Minibinder design against the ferric uptake regulation protein

The starting design is a helical minibinder of 65 residues that lies against a largely helical face of the ferric uptake regulation protein. Every structure here is a model, and every statement about binding comes from computation rather than measurement.

Target sequence: MHCLVAEEHDSSASFETFYSHFQKITMRLKLRYSNRQEKLLKALFSSTAYLSAFEIQKVLKEVYHTRISLTHLYTLLAFLEKLDLLHVVITPSQNVKQYRLKRSFHQDHLVCIKCGSITPFYHPNIEKEQDEILLQHRFLGIHHTMILYGVCQRCHHE

Starting binder sequence: NEMLEWIREKIKGMDPEDAENLIDAGEVIEGMENPSKEEQEEMIRMHMSPEYREVKREFREWFSQ

Predicted complex (target, then binder):
């Protein structure tokens, strides 16, 4: 499906549509779907920020009224990470994984080396130039990952 | 854990893709609360299956464009 060409509109705004597709893909694994797994995906889907496992546990408890041990949460997160559903970044200052659900639209990331803040961005001209480079070298483009490391405005003034 | 130690020995000399999937199984098992031997074996079987490889491929395709 090439609906991703709807570049200025986020066609993946519905969690129900996302979760239905997730189940369609994973049903061949014959997994038992649980309410905890669904709420985890919903919490990740609704977040615009990277979250640690502890922060996810707090959101599940406070927003979704869903209790989960950190051990069980790590199991679910590992499963999703191994299926390539998550962006995972380790903050240099804390050495702790932070998680965000991948989107149907492409994003790149800025990472602050001092505080570990992670800022997603999308810049159409950069994407166009990357595509042109692939074409110039006669590559069949598949995907790219770009992370820009720097010092954020707050940390730069300290 | 006896199963996790077995995995570490088994991946030596294994095809890289098979080793990756067996390691995936080990990480999931490590996070489980007191998994039975049968549950651990089921996790390994699932992760080593062709279906698991297909699912990983489909998610990669879903998010690559």

Binder helix 4 rests V55, F59, W62 and F63 on a mostly hydrophobic stretch of the target, while E54 and E58 form salt bridges with target R28. M46 in helix 3 meets target L29 and F79. Helix 2 and the following loop run past target K82, T75 and T71. Below, residues belong to the binder unless marked as the target's. Each mutant is made from, and compared with, the best design so far, called the template.

Mutant 1, F59W with Q65L, underperforms the starting design in silico. In helix 4, F59 sits among target F22, I25, T26, L83 and L85. Tryptophan reaches target F18 and H21 but gives up target T26 and L83, and the neighboring V55 and W62 also lose contacts, suggesting that the larger ring crowds them. The terminal residue 65 only grazes the target in either form.

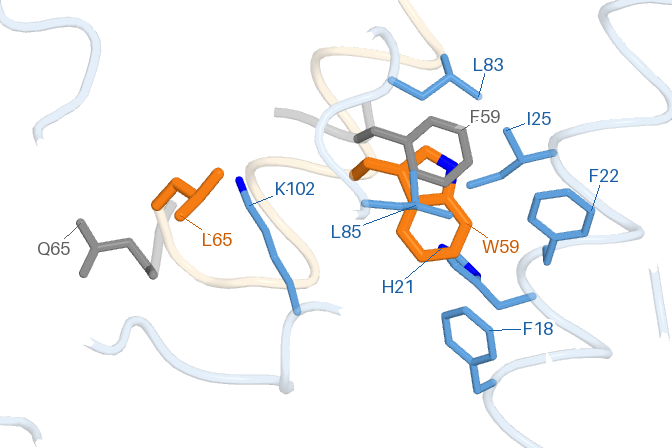
F59W and Q65L near target F18, H21, F22, I25, L83, L85 and K102, with old side chains gray, new ones orange and target residues blue. The close-ups each come from a single predicted structure, whose polar contacts are dashed; the discussion ignores those that don't recur across predictions.

Mutant 2 combines D24E, K56Q and E58R and is predicted to weaken binding greatly. It yields no reliable model of the complex. In the template, D24 lies against target K82, K56 brushes target K82 and L83, and E58 pairs with target R28. Replacing that pair with facing arginines is a plausible cause, though the changes are not separated.

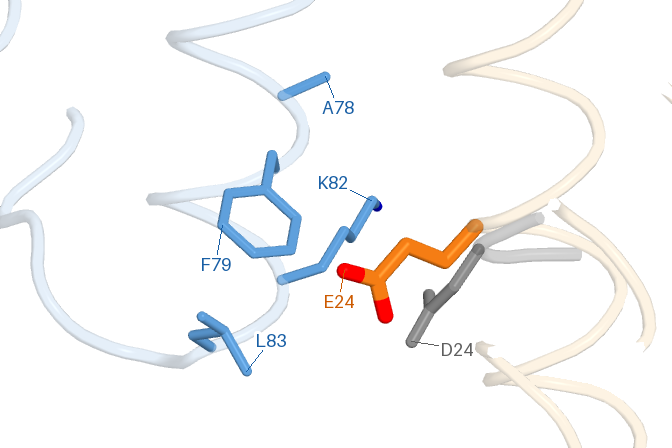
D24E near target A78, F79, K82 and L83, with the mutant laid onto the template's pose.

Mutant 3 carries D18S and G31E, both in helix 2, and outperforms the template in silico. G31 offers only a backbone hydrogen bond to target T75. Glutamate keeps that bond and lays its side chain against target Y74, T75 and A78. Residue 18 has no lasting contact before or after, so the added packing is the likelier explanation. Both changes enter the template.

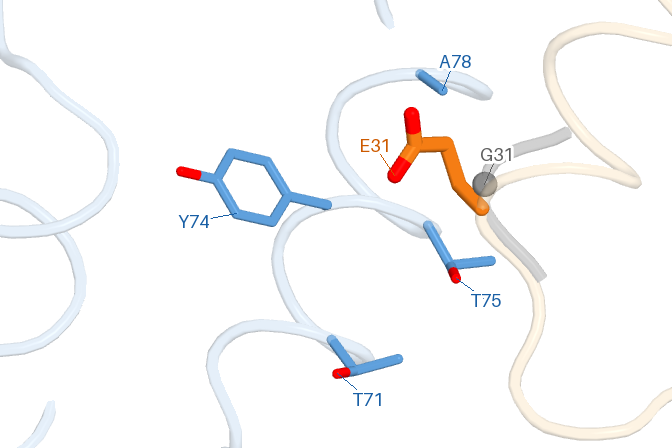
G31E beside target T71, Y74, T75 and A78.

In mutant 4, E31L, M32N and E61V together are predicted to weaken binding. Leucine retains only target Y74, and the backbone hydrogen bonds from positions 31 and 32 to target T75 disappear, as does one from Y52 to the backbone of target K82. Residue 61 stays out of the interface. The end of helix 2 appears less well seated, despite its more hydrophobic side chain.

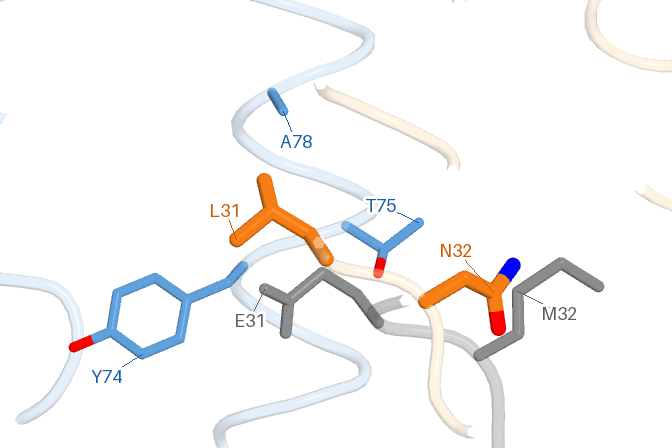
E31L and M32N near target Y74, T75 and A78.

Mutant 5, with E33D, E51I and E58Q, underperforms in silico. Loop residue 33 still meets target T71, and in helix 4 isoleucine adds target L29 to the contact that E51 makes with target R28. However, Q58 lies on target I25 without the former salt bridge, and V55 loses target R28. Removing negative charge around this arginine may cost more than the new packing returns.

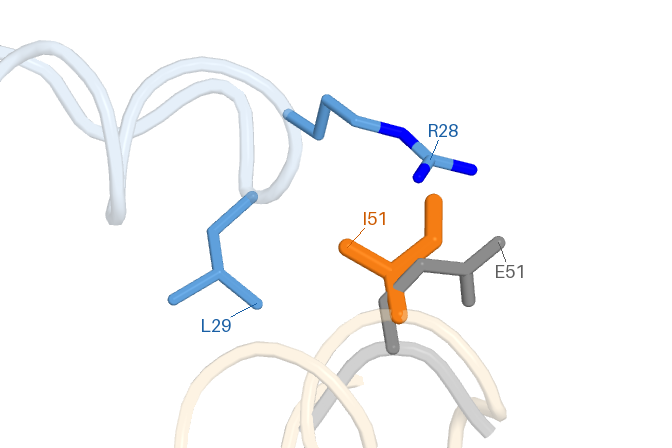
E51I next to target R28 and L29.

Mutant 6 has the single change M32L, and predicted binding is far weaker, with no dependable placement on the target. M32 begins the loop after helix 2 and hydrogen bonds to target T75 through its backbone. Branched leucine may fit less well than flexible methionine, but the contacts do not explain so large an effect.

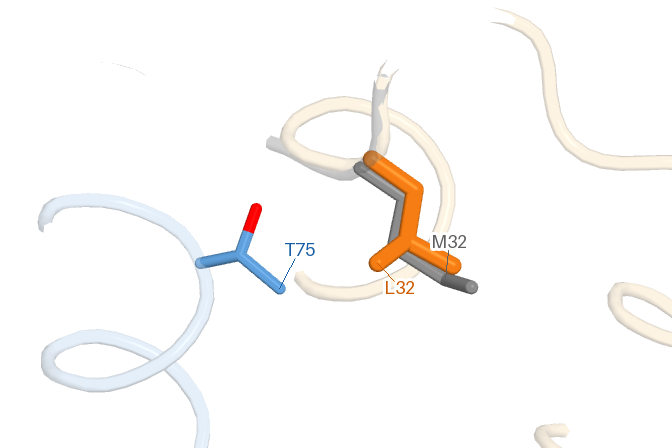
M32L near target T75, with the mutant laid onto the template's pose.

Mutant 7, E33G, is predicted to strengthen binding. Removing the side chain nearly abolishes this loop position's contact with target T71, but M32 now packs against target T75. One reading is that glycine lets the loop settle and brings its neighbor closer. G33 is carried forward.

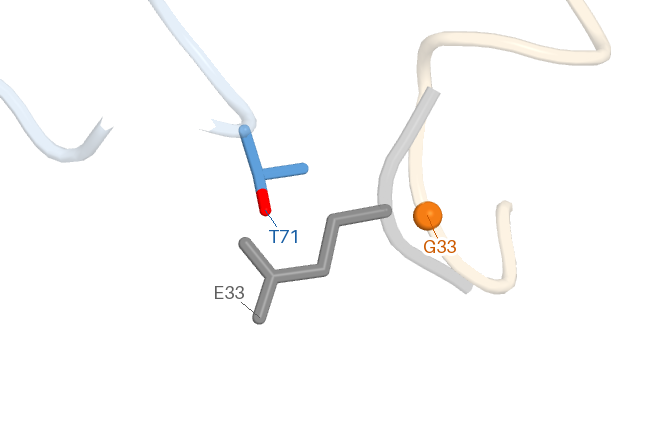
E33G near target T71, with the old binder laid onto the new pose.

With M46Y, mutant 8 underperforms by a wide margin in silico. M46 extends from helix 3 to target L29 and F79, whereas the tyrosine version cannot be positioned with confidence. A rigid ring with a polar hydroxyl probably fits poorly in a hydrophobic space that methionine can bend into.

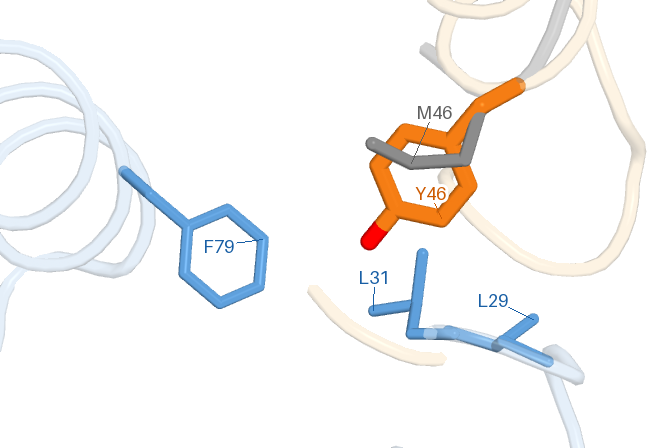
M46Y among target L29, L31 and F79.

Mutant 9 introduces E51K, which is predicted to weaken binding. Lysine still lies against target R28, as glutamate does, but it also brings a positive charge close to target K30. Repulsion from this basic patch is the likely penalty.

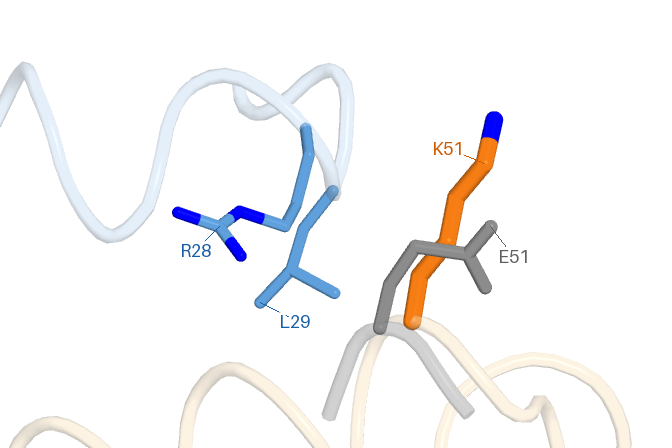
E51K beside target R28 and L29.

Mutant 10 pairs E31V with W62E and greatly underperforms the template in silico. Valine keeps target Y74 but loses target A78 and the backbone hydrogen bond to target T75. In helix 4, residue 62 leaves target F18, H21 and I25 for target F105 and H106, hydrogen bonding to the latter's backbone, and V55 loses target T26. Both ends of the interface are disturbed, so this mutant alone cannot show which change matters more.

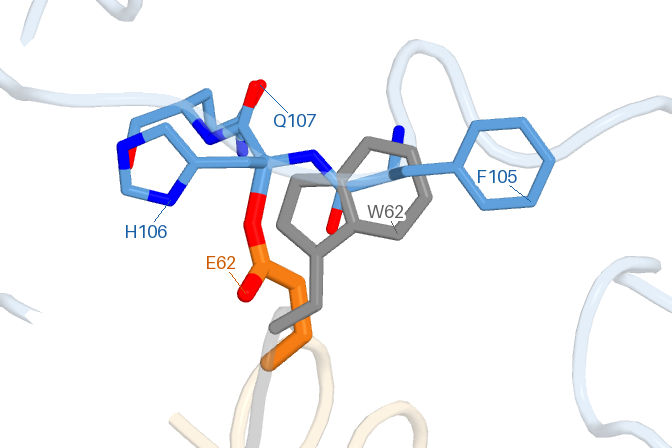
W62E near target F105, H106 and Q107, with the old binder laid onto the new pose.

For mutant 11, P16V with E20V, predicted binding is essentially unchanged. Early in helix 2, V16 rests on target I142, which proline only skims. V20 gives up glutamate's contact with that residue and its hydrogen bond to target H143, while R60 loses packing on target D84. The gain and losses may cancel, or this edge may contribute little. The template stays as it is.

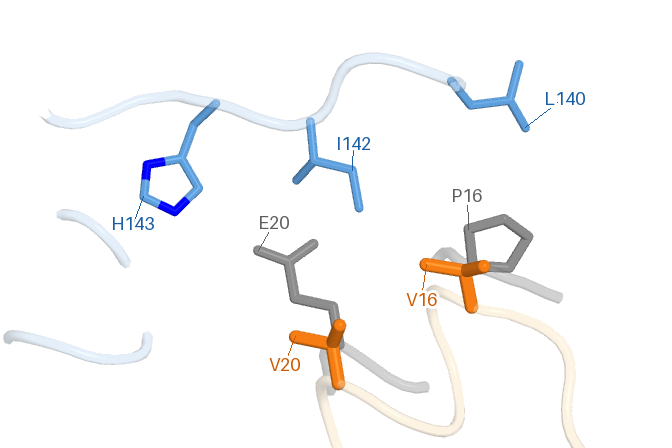
P16V and E20V near target L140, I142 and H143.

Mutant 12 is W62E alone, and it performs about as well as the template in silico. Glutamate loses tryptophan's packing on target F18 and I25 but stays against target H21 and hydrogen bonds to it, which may compensate. The large drop in mutant 10 therefore points to E31V, by itself or in combination with W62E. The template keeps W62.

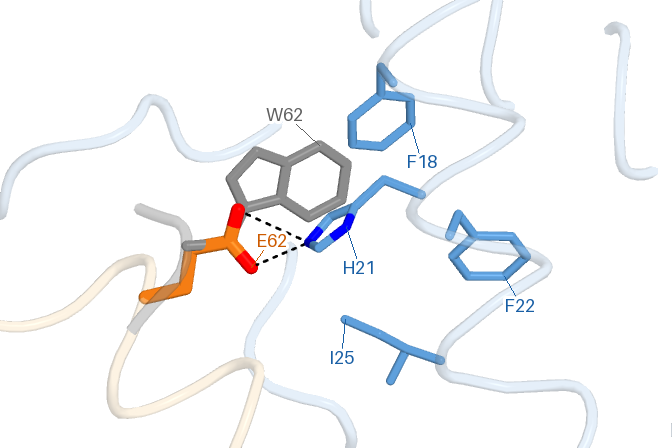
W62E beside target F18, H21, F22 and I25.

D24Q and V55A make up mutant 13, which is predicted to weaken binding. Glutamine still lies against target K82, though without a charge to complement it. V55 fills the space among target I25, T26, R28 and L29, where alanine makes only glancing contact. The salt bridge from E54 to target R28 is also lost, and R60 picks up target I142. Underfilling the middle of the interface is a likely contributor.

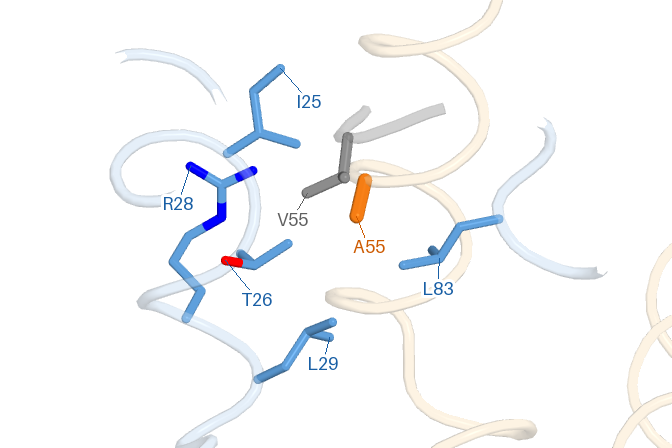
V55A near target I25, T26, R28, L29 and L83.

Mutant 14 brings together E31D, F59H and R60K and underperforms severely in silico. The binder adopts a different pose. D31 leaves target Y74, T75 and A78 and merely brushes target M27, H59 has none of phenylalanine's hydrophobic contacts, and K60 lacks the salt bridge to target D84. Each new side chain is shorter or more polar than the old, but with the whole binder displaced, the loss cannot be assigned to any one.

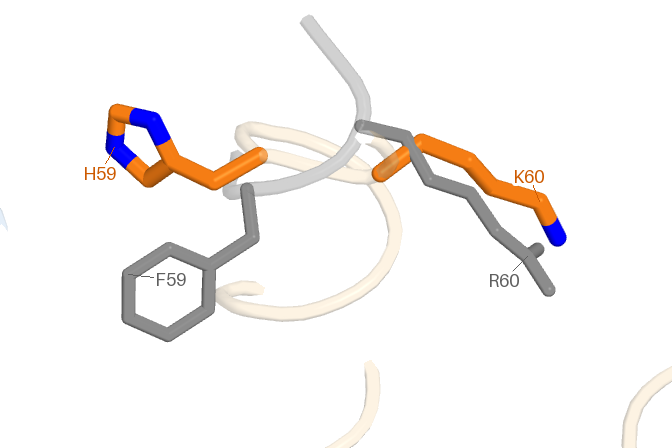
F59H and R60K, with the old binder laid onto the new pose and no target residue close enough to be drawn.

Mutant 15, with K10Q, G33D and H47M, is predicted to strengthen binding. In helix 3, H47 scarcely reaches target F79, whereas methionine packs against target K82, and D24 gains a salt bridge to that lysine. D33 restores contact with target T71, and residue 10 in helix 1 remains away from the target. A closer fit around target K82 may explain the gain, though no change is isolated. All three join the template.

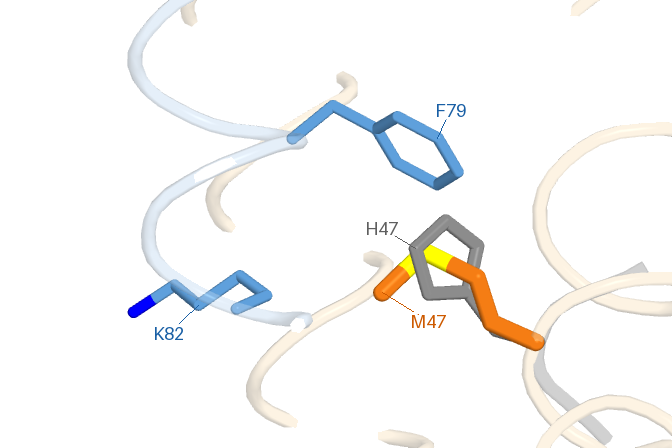
H47M near target F79 and K82.

Mutant 16, E27D with R45K, matches the template in silico. The shorter acid in helix 2 preserves both the packing and the salt bridge with target K82, so charge seems to matter more than length here. Residue 45 in helix 3 has no persistent contact either way, and R60 gains a contact with target H143. Neither change is kept.

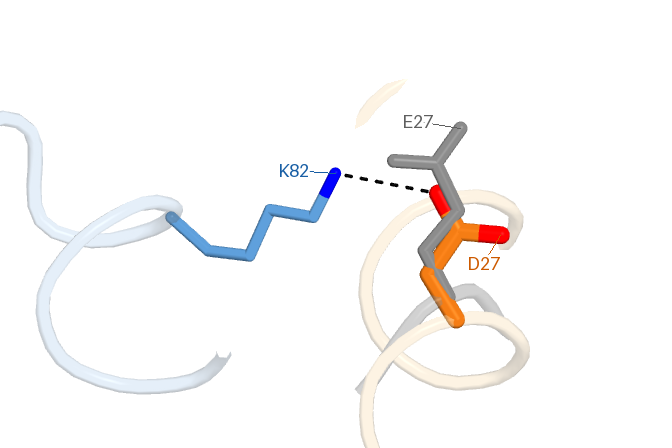
E27D beside target K82.

The best design overall is mutant 15, which differs from the start by K10Q, D18S, G31E, E33D and H47M. It far outperforms the starting design in silico, and its interface is modelled with confidence.

Final binder sequence: NEMLEWIREQIKGMDPESAENLIDAGEVIEEMDNPSKEEQEEMIRMMMSPEYREVKREFREWFSQ

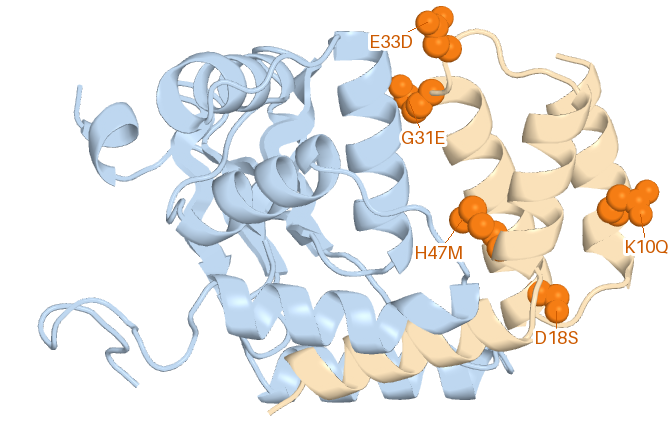
The whole final complex, with the target pale blue, the binder pale orange and side chains that differ from the start as orange spheres.

For this target, the predictions favor a closely fitted hydrophobic center: valine at 55 and phenylalanine at 59 against the patch around target I25 and T26, with methionine at 46 on target L29 and F79. Tyrosine at 46 fares badly, and mutants with alanine at 55, or tryptophan or histidine at 59, all lose ground, though they carry other changes too. Position 62 is more forgiving and accepts tryptophan or glutamate.

Around that center, the models favor acids facing the target's basic residues: E51, E54 and E58 by target R28, and D24 with either acid at 27 by target K82, alongside M47. R60 supplies the opposite charge for target D84. Positive charge near target R28 and K30 is best avoided.

At target Y74, T75 and A78, the preferred arrangement is glutamate at 31 followed by methionine at 32. Every mutant that replaces either residue is predicted to bind more weakly, even with a substitute as similar as leucine for methionine. At 33, glycine and aspartate each appear in an improved design, so contact with target T71 seems less important than keeping its neighbors seated.